Interviewer: The target is a response regulatory domain-containing protein: MSTTKSVKQILIVEDDRPMARALELKLNNSGFAAKAVNDGEEALMELEKNKYDLMLLDLVMPKLDGFGVMSALRTKKIKIPIIVSSNLSQESDVVRAKSLGAVDYFIKSDTPISEVVTHVKKILGI

The starting binder is a nanobody, numbered sequentially along its chain: EVQLVESGGGLVQPGGSLRLSCAASGFNFDEWLMSWVRQAPGKGLEWVATIIIGGRYIDYVDSVKGRFTISRDNAKKSLYLQMNSLRAEDTAVYYCARYAGTKLEAMYRGQGTLVTVSS

Designer: All structures and outcomes here are computed predictions, not measurements.

Interviewer: What does G101→L do in the binder's CDR3?

Designer: The starting design has no reliable pose, so G101's contacts are unknown. The variant comes out behind in the prediction. It cannot be placed reliably either, leaving the loss unexplained.

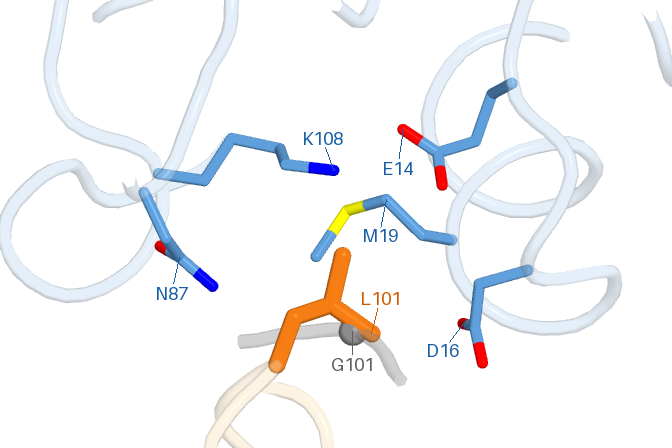
G101→L near target E14, D16, M19, N87 and K108, with the old side chain gray, the new orange and target residues blue. These views use one predicted model apiece and draw its polar contacts as dashes; the discussion ignores those that don't recur across predictions.

Interviewer: And K103→E, in the same loop?

Designer: The lysine's contacts are also unknown. This replacement is computed to be favorable and becomes the baseline. A pose emerges in which E103 hydrogen-bonds to target N87, so a carboxylate accepting that bond may help settle the loop.

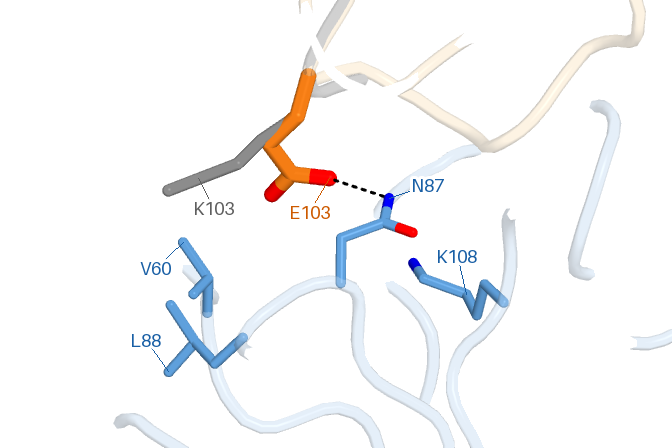
K103→E near target V60, N87, L88 and K108.

Interviewer: What about W32→Y in CDR1?

Designer: W32 lies against target S109, D110, T111 and P112. Tyrosine comes out far behind in the prediction, and the pose becomes uncertain. Although still aromatic, it probably cannot cover that stretch as tryptophan's fused rings do.

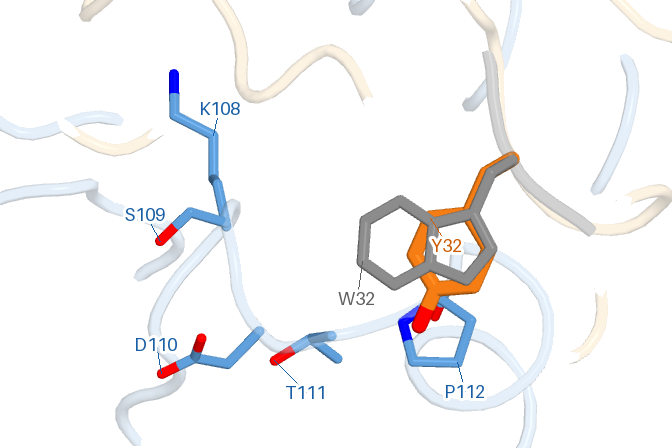
W32→Y, laid onto the earlier pose, near target K108 through P112.

Interviewer: How does G54→D fare in CDR2?

Designer: G54 makes no consistent contact with the target. The variant comes out ahead in the prediction, so D54 joins the baseline. The aspartate makes no lasting contact either, but binder T50 now meets target P18. The benefit may be indirect, through how CDR2 sits.

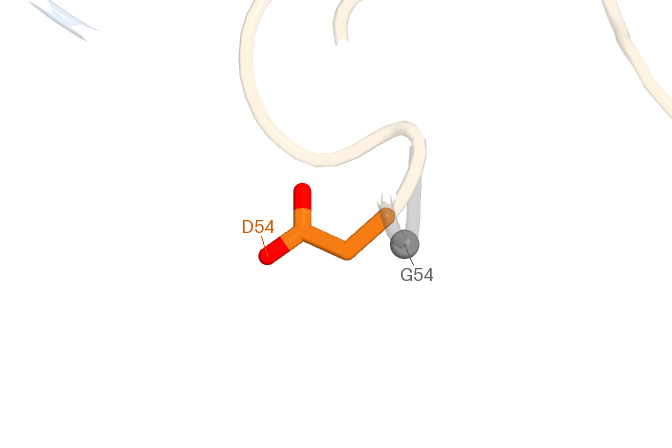
G54→D, with no target residue close enough to draw.

Interviewer: What happens with W32→I?

Designer: The tryptophan still covers target S109 through P112. Isoleucine is computed to be strongly unfavorable, with no dependable pose. Hydrophobicity alone seems insufficient, since a short, branched side chain offers no broad, flat face.

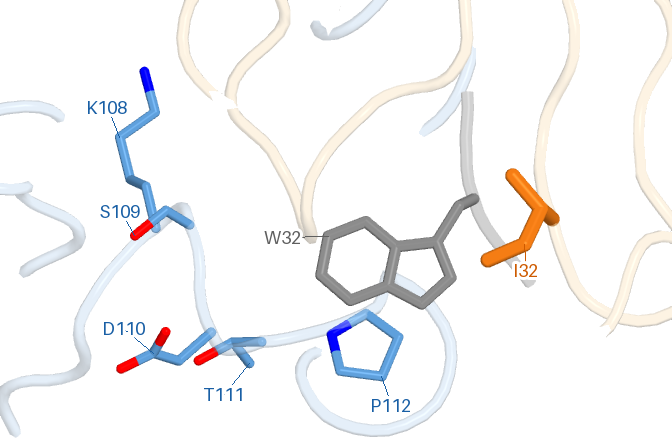
W32→I near target K108 through P112.

Interviewer: And reversing the charge with E103→K?

Designer: E103 rests against target V60 and hydrogen-bonds to target N87. Lysine comes out behind in the prediction. It finds no stable partner, binder A106 leaves target N87, and binder Y108 loses its hydrogen bond to target D110. The glutamate may have been positioning its neighbors.

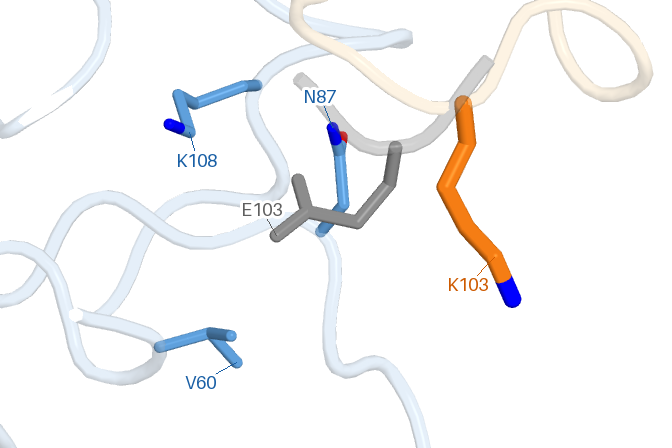
E103→K near target V60, N87 and K108.

Interviewer: What about E103→V?

Designer: This removes the same glutamate from target V60 and N87, and is computed to be unfavorable. Valine touches N87, but its side chain cannot hydrogen-bond, which may explain the cost. Binder Y108's bond to target D110 also disappears.

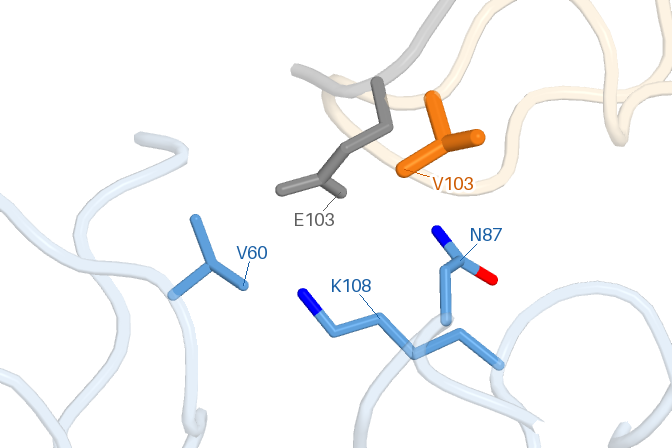
E103→V near target V60, N87 and K108.

Interviewer: What does L33→W do in CDR1?

Designer: L33 sits against target P18, A22 and I113, a nonpolar patch formed by helices. The variant comes out far behind in the prediction and has no trustworthy pose. Tryptophan is probably too bulky for the space leucine fills.

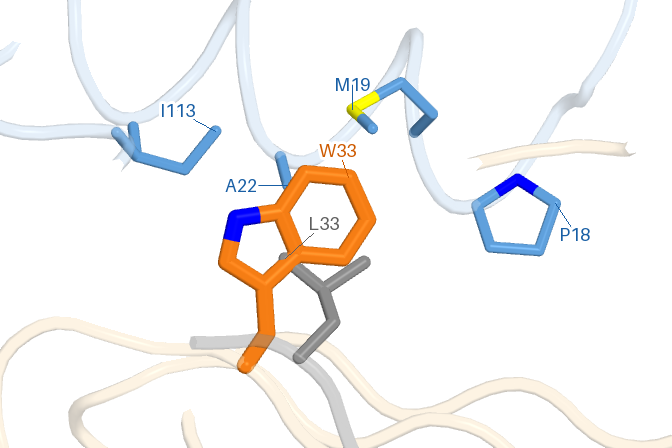
L33→W near target P18, M19, A22 and I113.

Interviewer: How does E103→R compare?

Designer: The baseline glutamate still contacts target V60 and N87. Arginine is computed to be unfavorable. It only grazes N87, and binder Y108 again loses target D110. A long, positive side chain apparently cannot reproduce glutamate's hydrogen bond in this setting.

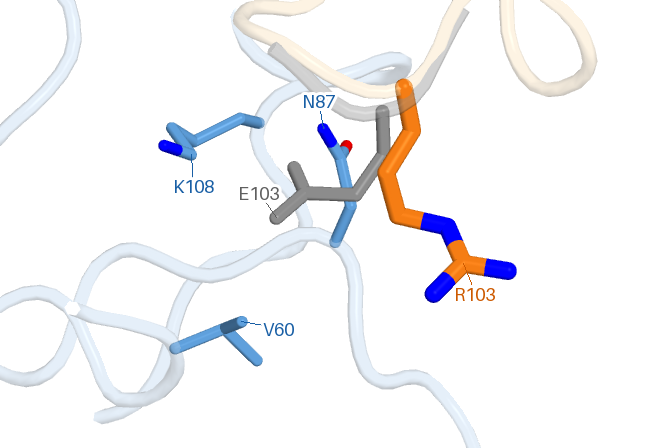
E103→R near target V60, N87 and K108.

Interviewer: And W32→H together with E103→F?

Designer: W32 covers target S109 through P112, while E103 reaches target V60 and N87. The pair comes out far behind in the prediction, without a reliable pose. Histidine's smaller ring is a plausible cause, but neither replacement is isolated.

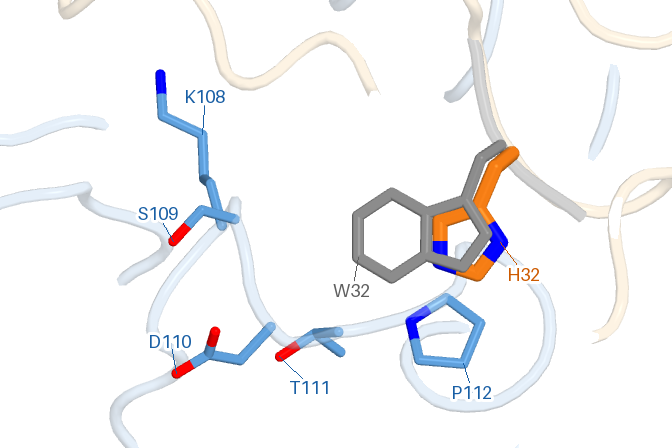
W32→H near target K108 through P112.

Interviewer: What about W32→A with L33→M?

Designer: These neighbors touch different surfaces: target S109 through P112 for W32, and target P18, A22 and I113 for L33. Changing both is computed to be strongly unfavorable, and the placement becomes uncertain. Losing the rings probably matters, though methionine's share cannot be separated.

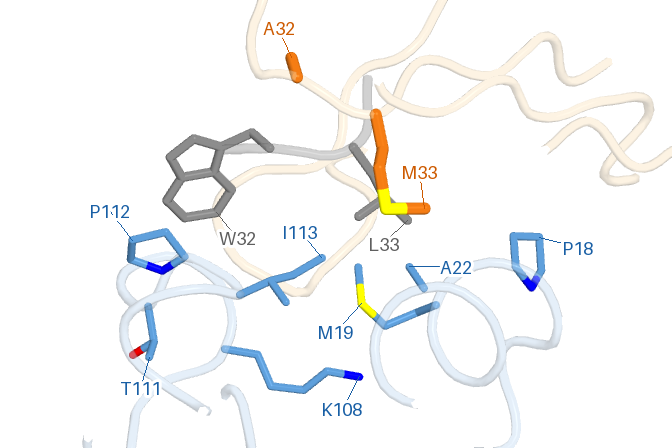
W32→A and L33→M near target P18, A22, T111, P112 and I113.

Interviewer: What happens with I53→Y in CDR2?

Designer: I53 touches target I113. Tyrosine comes out far ahead in the prediction and enters the baseline. It keeps that contact, lies against target A22 and K26, and hydrogen-bonds to their backbone.

Elsewhere, binder E31 gains hydrogen bonds to the backbone of target I113 and S114, and binder L33 reaches target M19, although binder Y108 loses its bond to target D110. The longer, hydroxyl-tipped side chain seems to bridge the helices and help seat CDR1.

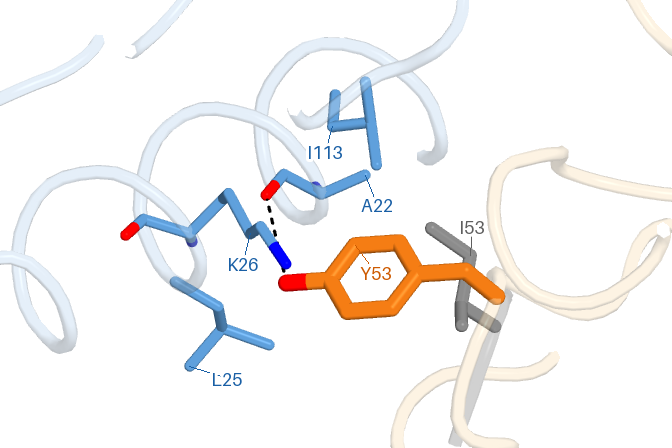
I53→Y near target A22, L25, K26 and I113.

Interviewer: On that baseline, what does E103→L do?

Designer: E103 now only brushes target V60 and N87. Leucine comes out about level in the prediction, so glutamate stays. The leucine just skims N87, suggesting that this position matters less with Y53 present.

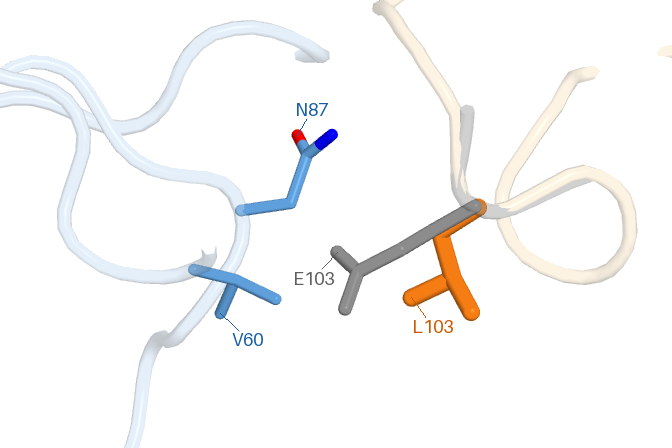
E103→L near target V60 and N87.

Interviewer: And W32→I in this setting?

Designer: W32 retains its contacts with target S109 through P112. The replacement is again computed to be strongly unfavorable. Isoleucine makes no lasting contact, and binder R98, T102 and A106 lose target S109, D16 and N87, respectively. Tryptophan therefore appears to support CDR3's placement too.

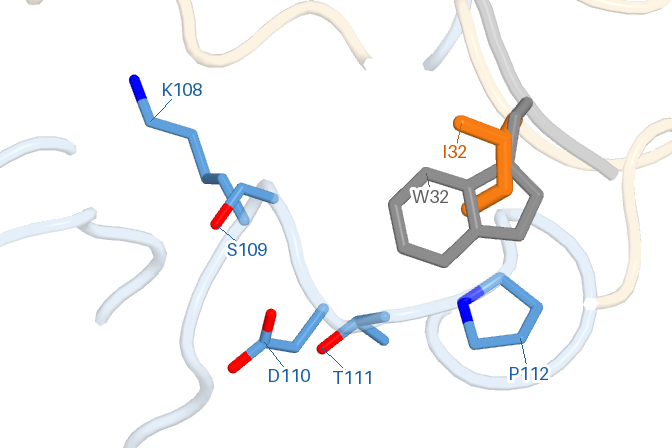
W32→I near target K108 through P112.

Interviewer: How about L33→Y with E103→L?

Designer: L33 nestles against target P18, M19 and A22, while E103 lightly touches target V60 and N87. This variant comes out far behind in the prediction, with no dependable pose. Since E103→L alone is roughly neutral, tyrosine is the likely cause, probably through crowding.

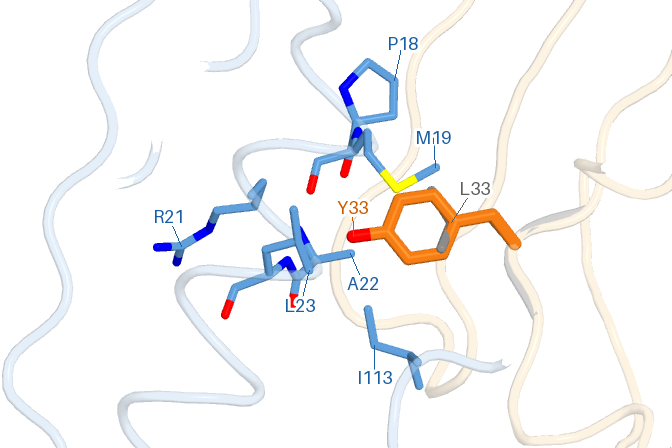
L33→Y, laid onto the earlier pose, near target P18, M19, A22 and I113.

Interviewer: What does A106→Q do in CDR3?

Designer: A106 rests on target N87. The replacement is computed to be about neutral and is not kept. Glutamine makes only glancing contact with N87, so close packing here seems to contribute little.

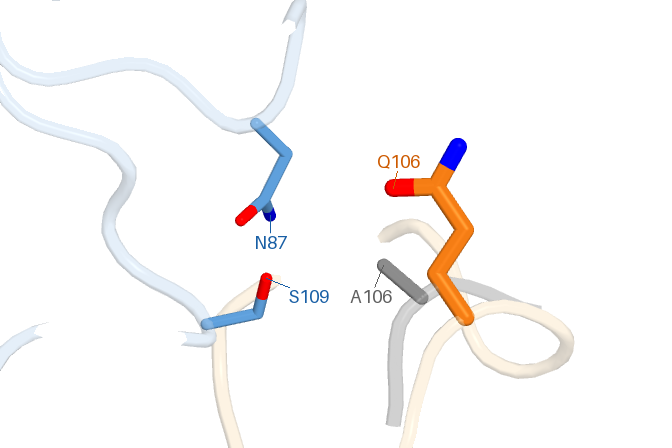
A106→Q near target N87 and S109.

Interviewer: And E103→K with M107→V?

Designer: E103 brushes target V60 and N87, and M107, also in CDR3, has no consistent target contact. The pair comes out ahead in the prediction and becomes the baseline. Neither new residue engages the target steadily, and binder T102 and A106 lose target D16 and N87, so the contacts do not explain the gain. Lysine alone is unfavorable before Y53 arrives, but that different background prevents crediting valine.

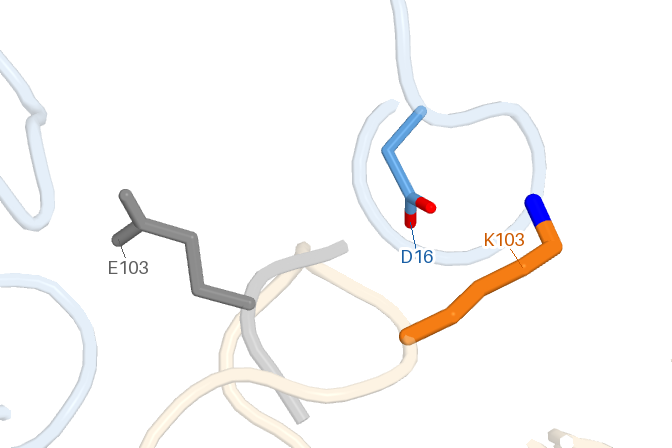
E103→K near target D16, with the old binder laid onto the new pose.

Interviewer: Which design is best overall?

Designer: That variant, which has a confident modelled interface and comes out far ahead of the start in the prediction: EVQLVESGGGLVQPGGSLRLSCAASGFNFDEWLMSWVRQAPGKGLEWVATIIYDGRYIDYVDSVKGRFTISRDNAKKSLYLQMNSLRAEDTAVYYCARYAGTKLEAVYRGQGTLVTVSS

It carries I53→Y, G54→D and M107→V, with position 103 back at its original lysine.

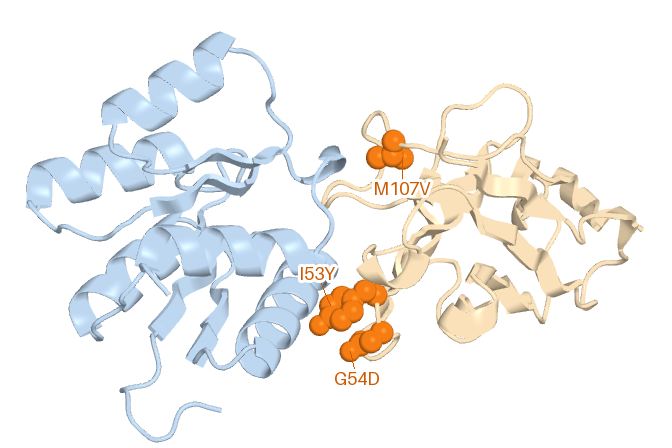
The final complex, with the target pale blue, the binder pale orange and side chains differing from the start as orange spheres.

Interviewer: What does this target want from a binder?

Designer: The predictions favor an interface built around binder positions 32, 33 and 53. They call for tryptophan's broad face at 32, against target S109 through P112, and a leucine-sized nonpolar side chain at 33, against target P18, M19 and A22. At 53, tyrosine spans target A22, K26 and I113 and hydrogen-bonds to K26's backbone.

Around that core, binder T50, I52, R56 and Y57 cover the target helix from P18 to L25. Hydrogen bonds link binder E31 to target I113 and S114, and binder R98, Y99 and A100 to target S109, D16 and N87, respectively, though no variant tests these binder positions.

Aspartate is favored at 54 without steady contact. Position 103 depends on context: glutamate is preferred while it bonds to target N87, whereas lysine paired with V107 comes out ahead with Y53 present. The predictions argue against leucine at 101 in the starting design and, above all, against smaller side chains at 32 or bulky aromatics at 33.